Designing a minibinder for high-potential iron-sulfur protein

The surface to be covered is a helical stretch and several loops on the high-potential iron-sulfur protein of Rhodoferax fermentans. An 89-residue minibinder lies across it using helices 1 and 3. All structures and outcomes here are computed, not measured, and real binding may differ.

Target: AAPLVAETDANAKSLGYVADTTKADKTKYPKHTKDQSCSTCALYQGKTAPQGACPLFAGKEVVAKGWCSAWAKKA

Starting binder: HFHILENHYRQFLKALRILRKAMKNPTPEEIKMLRDAEIRGRKIFLRNVRDVRKAGGLSDAEVREIADDMTTDMTGLLIPIIERVKEKN

Backbone model:
């Protein structure tokens, strides 16, 4: 199984990735809301799974409850 | 070793397809943004394949590090497109 993204990974820091959306930095990312998470993101490939692939972190998996600044609503 | 790089590149291409669909009716300018990102992403991928081939004898761990760096570069190409999608929604 692919490893989980670490919040300390350089690309995770760059995108403000957190494994729990409630811990997102709202000062740095004022448009964040708690309803935004990987599970609701257009790029998330895990469907209903608790973790899954995201192309911004290829080779690793993101936590479904997580979030990053590139979050985009599904169409 | 090249399957590692290919898997990362396939993820980039998949992201472009998802983002194009999210635009619904992309303008000619938005179509150009997507095409330019695809062209640049392909150049990044081919350069990394050449570098891995030229180095020779790299471990899986070394190739995965290269692939991770490649994905970081490709993510930089995706960010302006993601921002455009967010503006449309």
């Amino acid at each position: 199984a692919a490893p989980l993204v670490a919040e300390t990974d350089a690309n995770a820091k760059s995108l403000g990735y957190v494994a729990d959306t409630t811990k997102a930095d709202k000062t740095k990312y004022p448009k964040h809301t708690k309803d935004q998470s990987c599970s609701t993101c257009a790029l998330y490939q895990g469907k209903t799974a608790p973790q899954g692939a995201c192309p911004l972190f290829a080779g690793k998996e993101v936590v479904a409850k997580g979030w990053c600044s590139a979050w985009a609503k599904k169409a | 070793h090249f399957h590692i790089l290919e898997n990362h590149y396939r993820q980039f291409l998949k992201a472009l397809r998802i983002l194009r669909k999210a635009m619904k009716n992309p303008t000619p300018e938005e179509i150009k943004m997507l095409r330019d990102a695809e062209i640049r992403g392909r150049k990044i991928f081919l350069r990394n394949v050449r570098d891995v081939r030229k180095a020779g004898g790299l471990s899986d761990a070394e190739v995965r590090e290269i692939a991770d760096d490649m994905t970081t570069d490709m993510t930089g190409l995706l960010i302006p497109i993601i921002e455009r999608v967010k503006e449309k929604n």

Each variant is compared with its parent, the best design so far. All mutations are in the binder.

1. Gln11 in helix 1 hydrogen-bonds to target Gln45 and touches Pro55 and Ala58; Asp68 in helix 3 grazes target Ala58 and Lys60. Weaker or stronger: the binder with Gln11 to Ile and Asp68 to Trp? Far weaker, in the prediction. Trp68 reaches target Asn11, Phe57 and Lys60, but Ile11 cannot make the hydrogen bond, and binder Ile18 leaves target Ala42 and Leu43. Either mutation could be responsible.

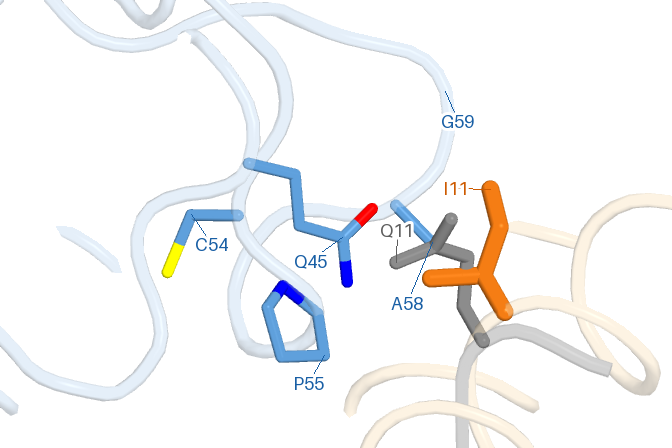
Gln11 (gray) to Ile (orange), with target Gln45, Pro55 and Ala58 in blue. These views use one predicted model apiece and draw its polar contacts as dashes; a bond that most other predictions lack is treated as absent in the text.

2. Lys14 in helix 1 rests on target Gln45, and Thr75 in helix 3 on target Leu56. Would you expect Lys14 to His with Thr75 to Ile to destabilise the complex? Yes, it is likely much destabilised. Both positions keep their partners, and although binder Thr71 loses target Ala58, the contacts offer little explanation.

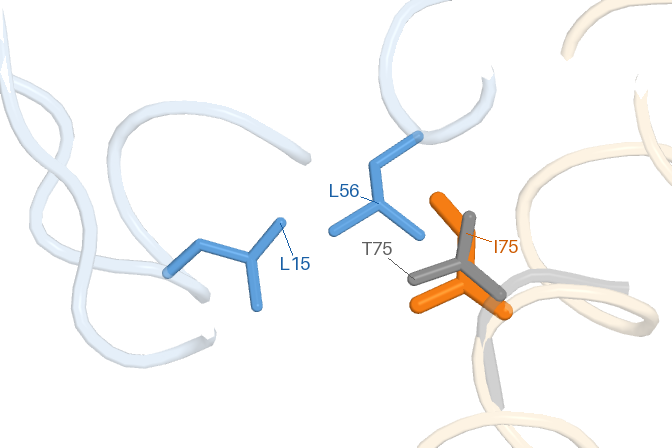
Thr75 to Ile, with target Leu15 and Leu56.

3. Thr71 in helix 3 touches target Ala58. Does Thr71 to Phe make the association less stable? Yes, the modelled association becomes far less stable. The ring adds target Leu56, but binder Gln11 and Lys14 both lose target Gln45, suggesting that bulk here disturbs the seating of helix 1.

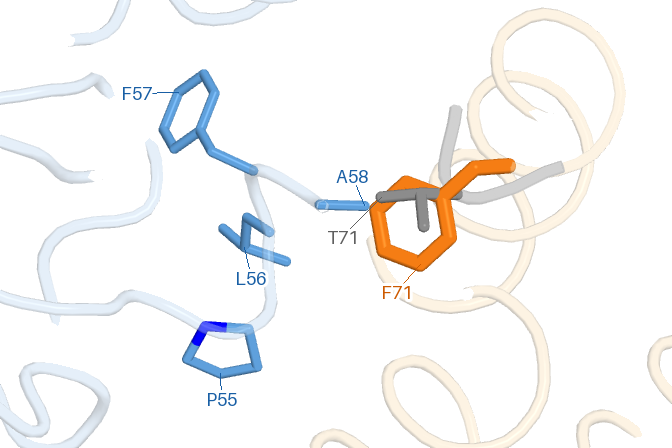
Thr71 to Phe, with target Leu56 and Ala58.

4. In helix 1, Lys14 meets target Gln45 and Ala15 meets target Pro55. Is the variant with Lys14 to Tyr and Ala15 to Tyr predicted to bind more strongly? No, it is predicted to bind far more weakly. Neither tyrosine can be placed reliably, so crowding at position 15 is only a guess.

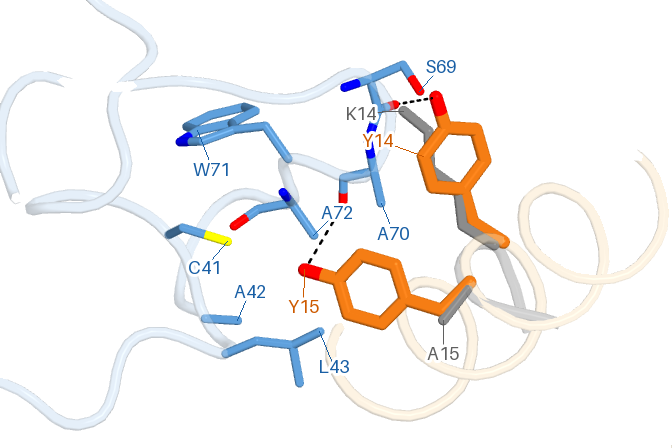
Lys14 to Tyr and Ala15 to Tyr near target Ala42, Leu43 and Trp71, with the parent overlaid on the new pose.

5. His8 in helix 1 lies against target Ala58, while Ile79 in helix 3 skims target Leu15 and Ala70. May I ask whether His8 to Phe with Ile79 to Met is bad news for binding? Yes, very bad news for predicted binding. Phe8 adds target Gly59, and Met79 settles onto target Leu15 and Ala70. These gains leave the decline unexplained.

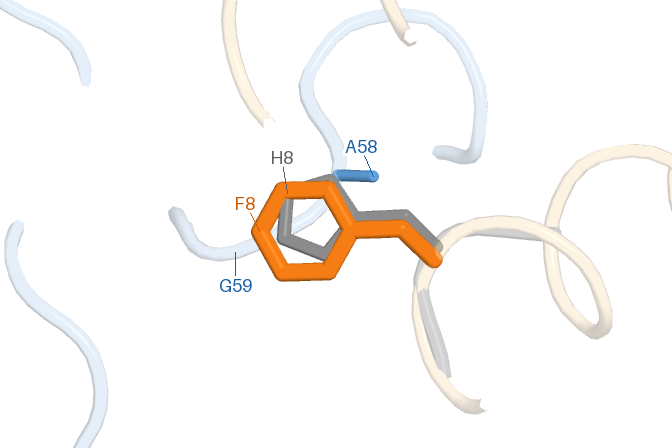
His8 to Phe, with target Ala58 and Gly59.

6. Thr72 in helix 3 hardly reaches target Asn11. Weaker or stronger: the binder with Thr72 to Val? Much weaker, as computed. Valine presses against that asparagine, but helix 1 loses contacts with target Gln45 and Leu43, which may outweigh the local gain.

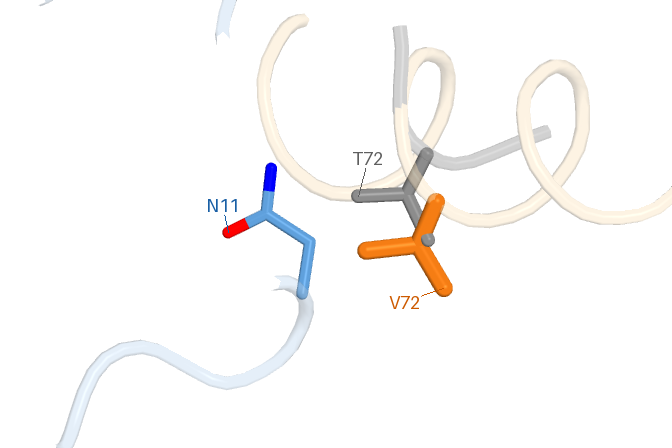
Thr72 to Val, beside target Asn11.

7. Ala22 in helix 1 only brushes target Ala75, as Thr72 does target Asn11. Would you expect Ala22 to Leu with Thr72 to Phe to destabilise the complex? No, it is likely slightly stabilised, and this variant becomes the parent. Leu22 meets target Ala42 and Ala75, and Phe72 covers target Ala10, Asn11 and Ser14. Both plausibly bury surface that shorter side chains cannot, though their contributions cannot be separated.

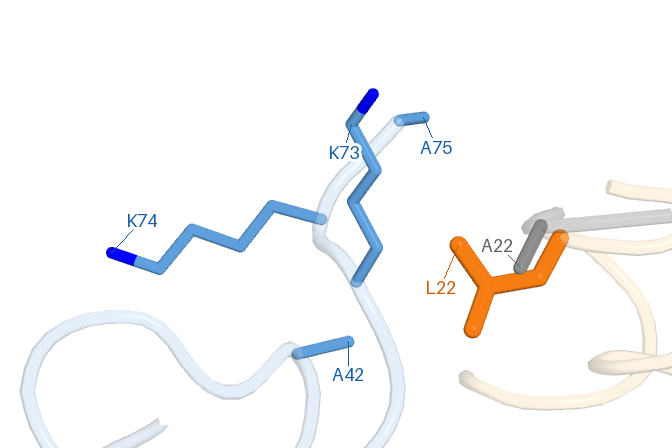
Ala22 to Leu, with target Ala42, Lys74 and Ala75.

8. In this parent, Lys14 both touches and hydrogen-bonds to target Gln45. Does Lys14 to Leu make the association less stable? No, predicted stability is about the same, and the parent stays. Leucine keeps the contact without the hydrogen bond, suggesting that this bond contributes little.

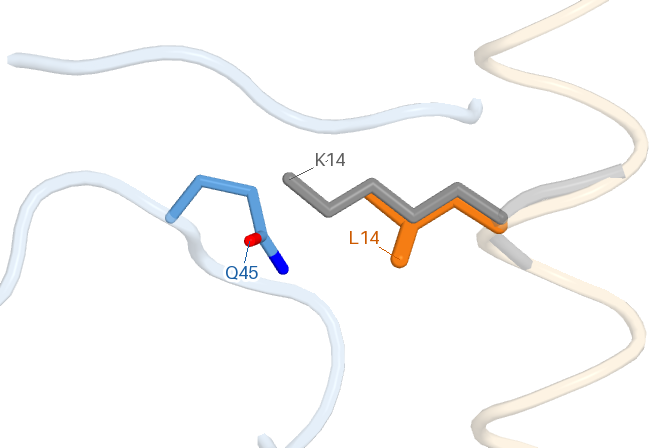
Lys14 to Leu, beside target Gln45.

9. Ala15 sits on target Pro55, and Ile82 in helix 3 on target Ala70. Is the variant with Ala15 to Gly and Ile82 to Met predicted to bind more strongly? No, weaker binding is expected. Met82 adds target Leu43 and Leu56, but Gly15 scarcely reaches the proline. Glycine removes a methyl group and tends to loosen helices, which may be the cost, although neither mutation is tested alone.

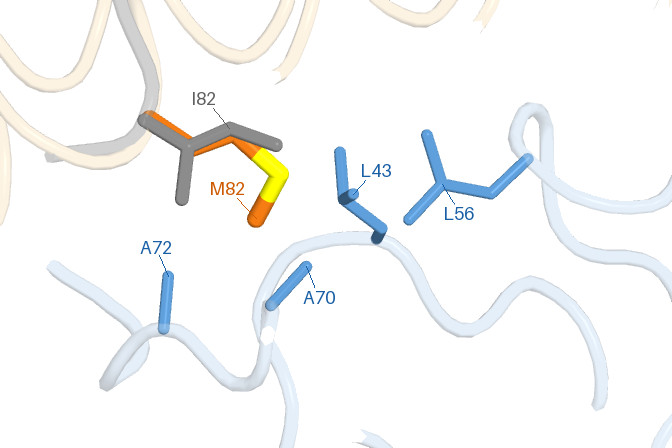
Ile82 to Met, with target Leu43, Leu56 and Ala70.

10. His8 touches target Ala58 and hydrogen-bonds to its backbone; Ile82 rests on target Ala70. Might His8 to Gln with Ile82 to Trp be bad news for binding? Yes, predicted binding falls sharply. Gln8 keeps the bond, while Trp82 meets target Leu43 and Ala72 and bonds to the Ala70 backbone. However, the binder shifts, perhaps to accommodate the large ring, and its Gln11 leaves target Pro55.

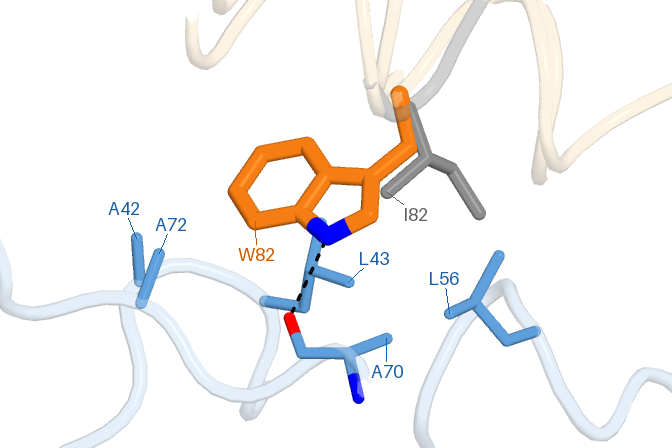
Ile82 to Trp near target Leu43, Ala70 and Ala72, with the parent overlaid on the new pose.

11. Lys86 in helix 3 hydrogen-bonds to the backbone of target Ser69. Weaker or stronger: the binder with Lys86 to Gln? Stronger, by prediction, and the mutation is carried forward. Gln86 bonds to the backbones of both target Ser69 and Trp71. An amide can donate and accept hydrogen bonds, whereas lysine only donates, which probably explains the better match to this loop.

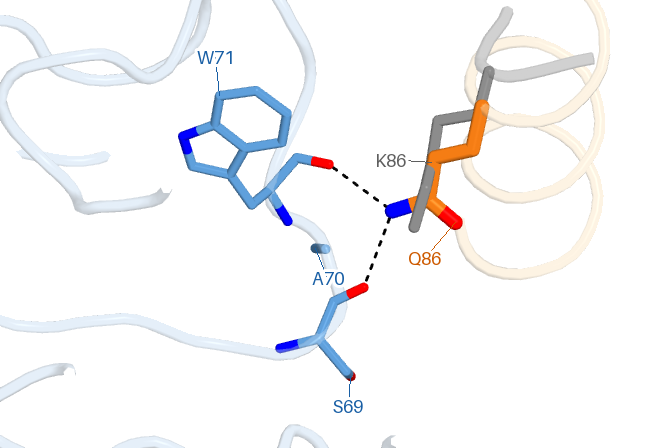
Lys86 to Gln, with target Ser69, Ala70 and Trp71.

12. Leu77 in helix 3 has no lasting contact with the target. Would you expect Leu77 to Asp to destabilise the complex? Yes, it is likely destabilised. Asp77 also stays clear of the target, while binder His8 loses its bond to target Ala58. Aspartate is charged and a poor helix former, so it may unsettle the binder's own fold.

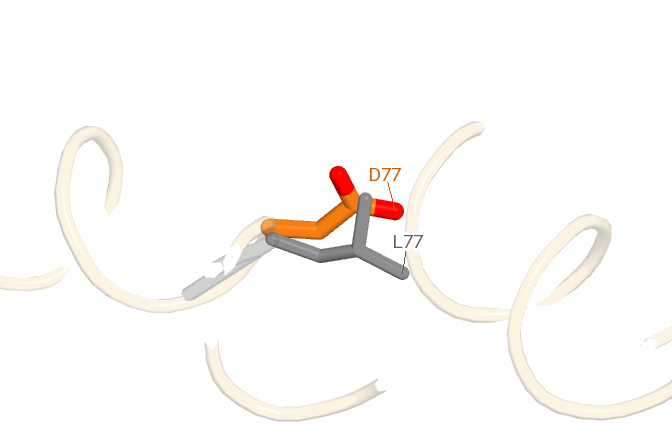
Leu77 to Asp, with no target residue near enough to show.

13. Lys14 now merely grazes target Gln45, and Asp60 in helix 3 has no consistent target partner. Does Lys14 to Leu with Asp60 to Glu make the association less stable? No, the computed association becomes slightly more stable, and both mutations join the parent. Leu14 rests on target Gln45, while Glu60 remains unengaged. Since the leucine alone made little difference earlier, the gain may reflect glutamate's greater helix preference or the changed parent.

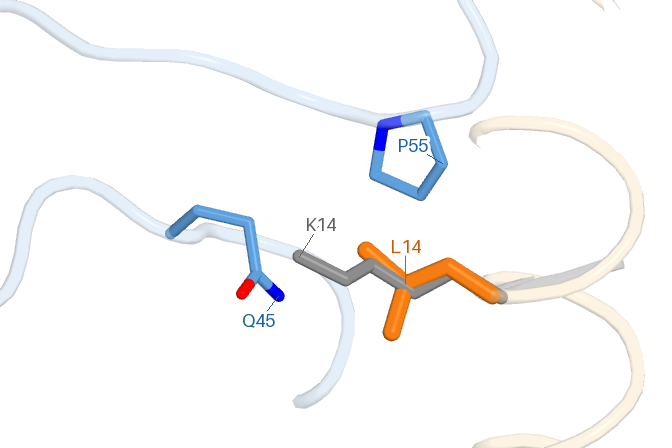
Lys14 to Leu, with target Gln45 and Pro55.

14. Gln11 touches target Pro55 and Ala58, and Ile79 just skims target Leu15. Is the variant with Gln11 to Thr and Ile79 to Trp predicted to bind more strongly? No, its modelled binding is weaker. Thr11 keeps both partners and Trp79 spans target Leu15, Ser69 and Ala70, but binder Ile18 loses target Ala42. Branching near the helix backbone at 11, or bulk at 79, may be responsible.

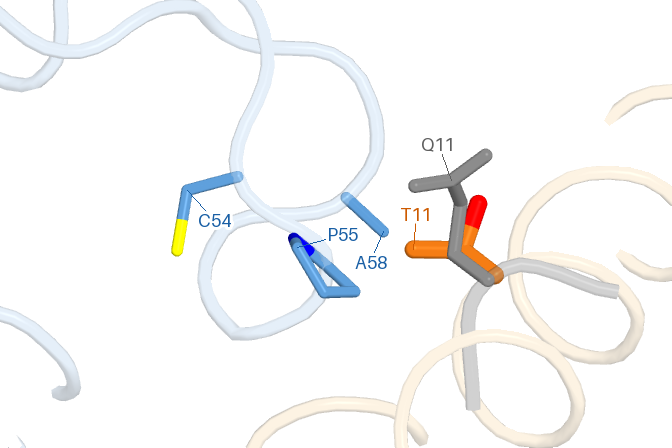
Gln11 to Thr, with target Pro55 and Ala58.

15. His8 lies on target Ala58, and Thr75 now on target Leu15. May I ask whether His8 to Ile with Thr75 to Gln is bad news for binding? Yes, the prediction is far worse. Both keep their partners, and Gln75 adds a bond to the backbone of target Asn11, but binder Phe72 loses target Ala10. Glutamine may crowd that ring, or the histidine may be missed.

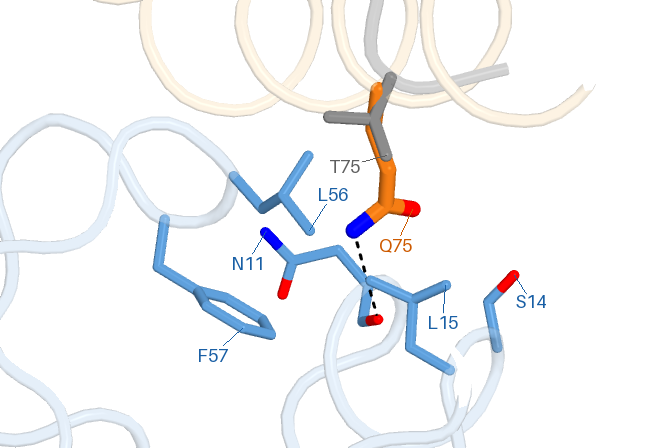
Thr75 to Gln, with target Asn11, Ser14 and Leu15.

The best design is variant 13, carrying Lys14 to Leu, Ala22 to Leu, Asp60 to Glu, Thr72 to Phe and Lys86 to Gln. Its predicted binding is far better than the starting binder's, and its interface is modelled with confidence.

Final binder: HFHILENHYRQFLLALRILRKLMKNPTPEEIKMLRDAEIRGRKIFLRNVRDVRKAGGLSEAEVREIADDMTFDMTGLLIPIIERVQEKN

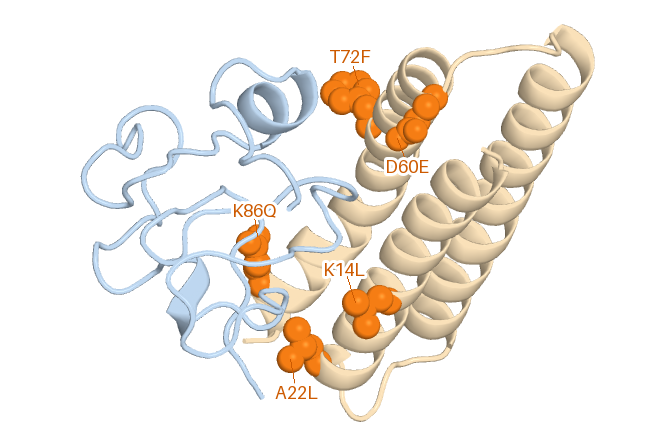
The final complex, with the target pale blue, the binder pale orange and the mutated side chains as orange spheres.

What does this target want? Along helix 1, the predictions favor His8, Gln11 and a small Ala15 over target Pro55 and Ala58, with aliphatic side chains at 14, 18 and 22 against target Gln45, Leu43, Ala42 and Ala75. Along helix 3, they favor an aromatic ring at 72 on the target's helix, threonine at 75, isoleucine at 82 against target Leu56 and Ala70, and an amide at 86 for the backbone of target Ser69 and Trp71. Only that amide shows a gain as a single mutation.

The predictions disfavor phenylalanine at binder position 71, valine at 72 and aspartate at 77. Paired mutations also caution, less decisively, against replacing residues 8, 11, 15, 75, 79 or 82. Above all, they discourage adding contacts in one place at the expense of the fit elsewhere.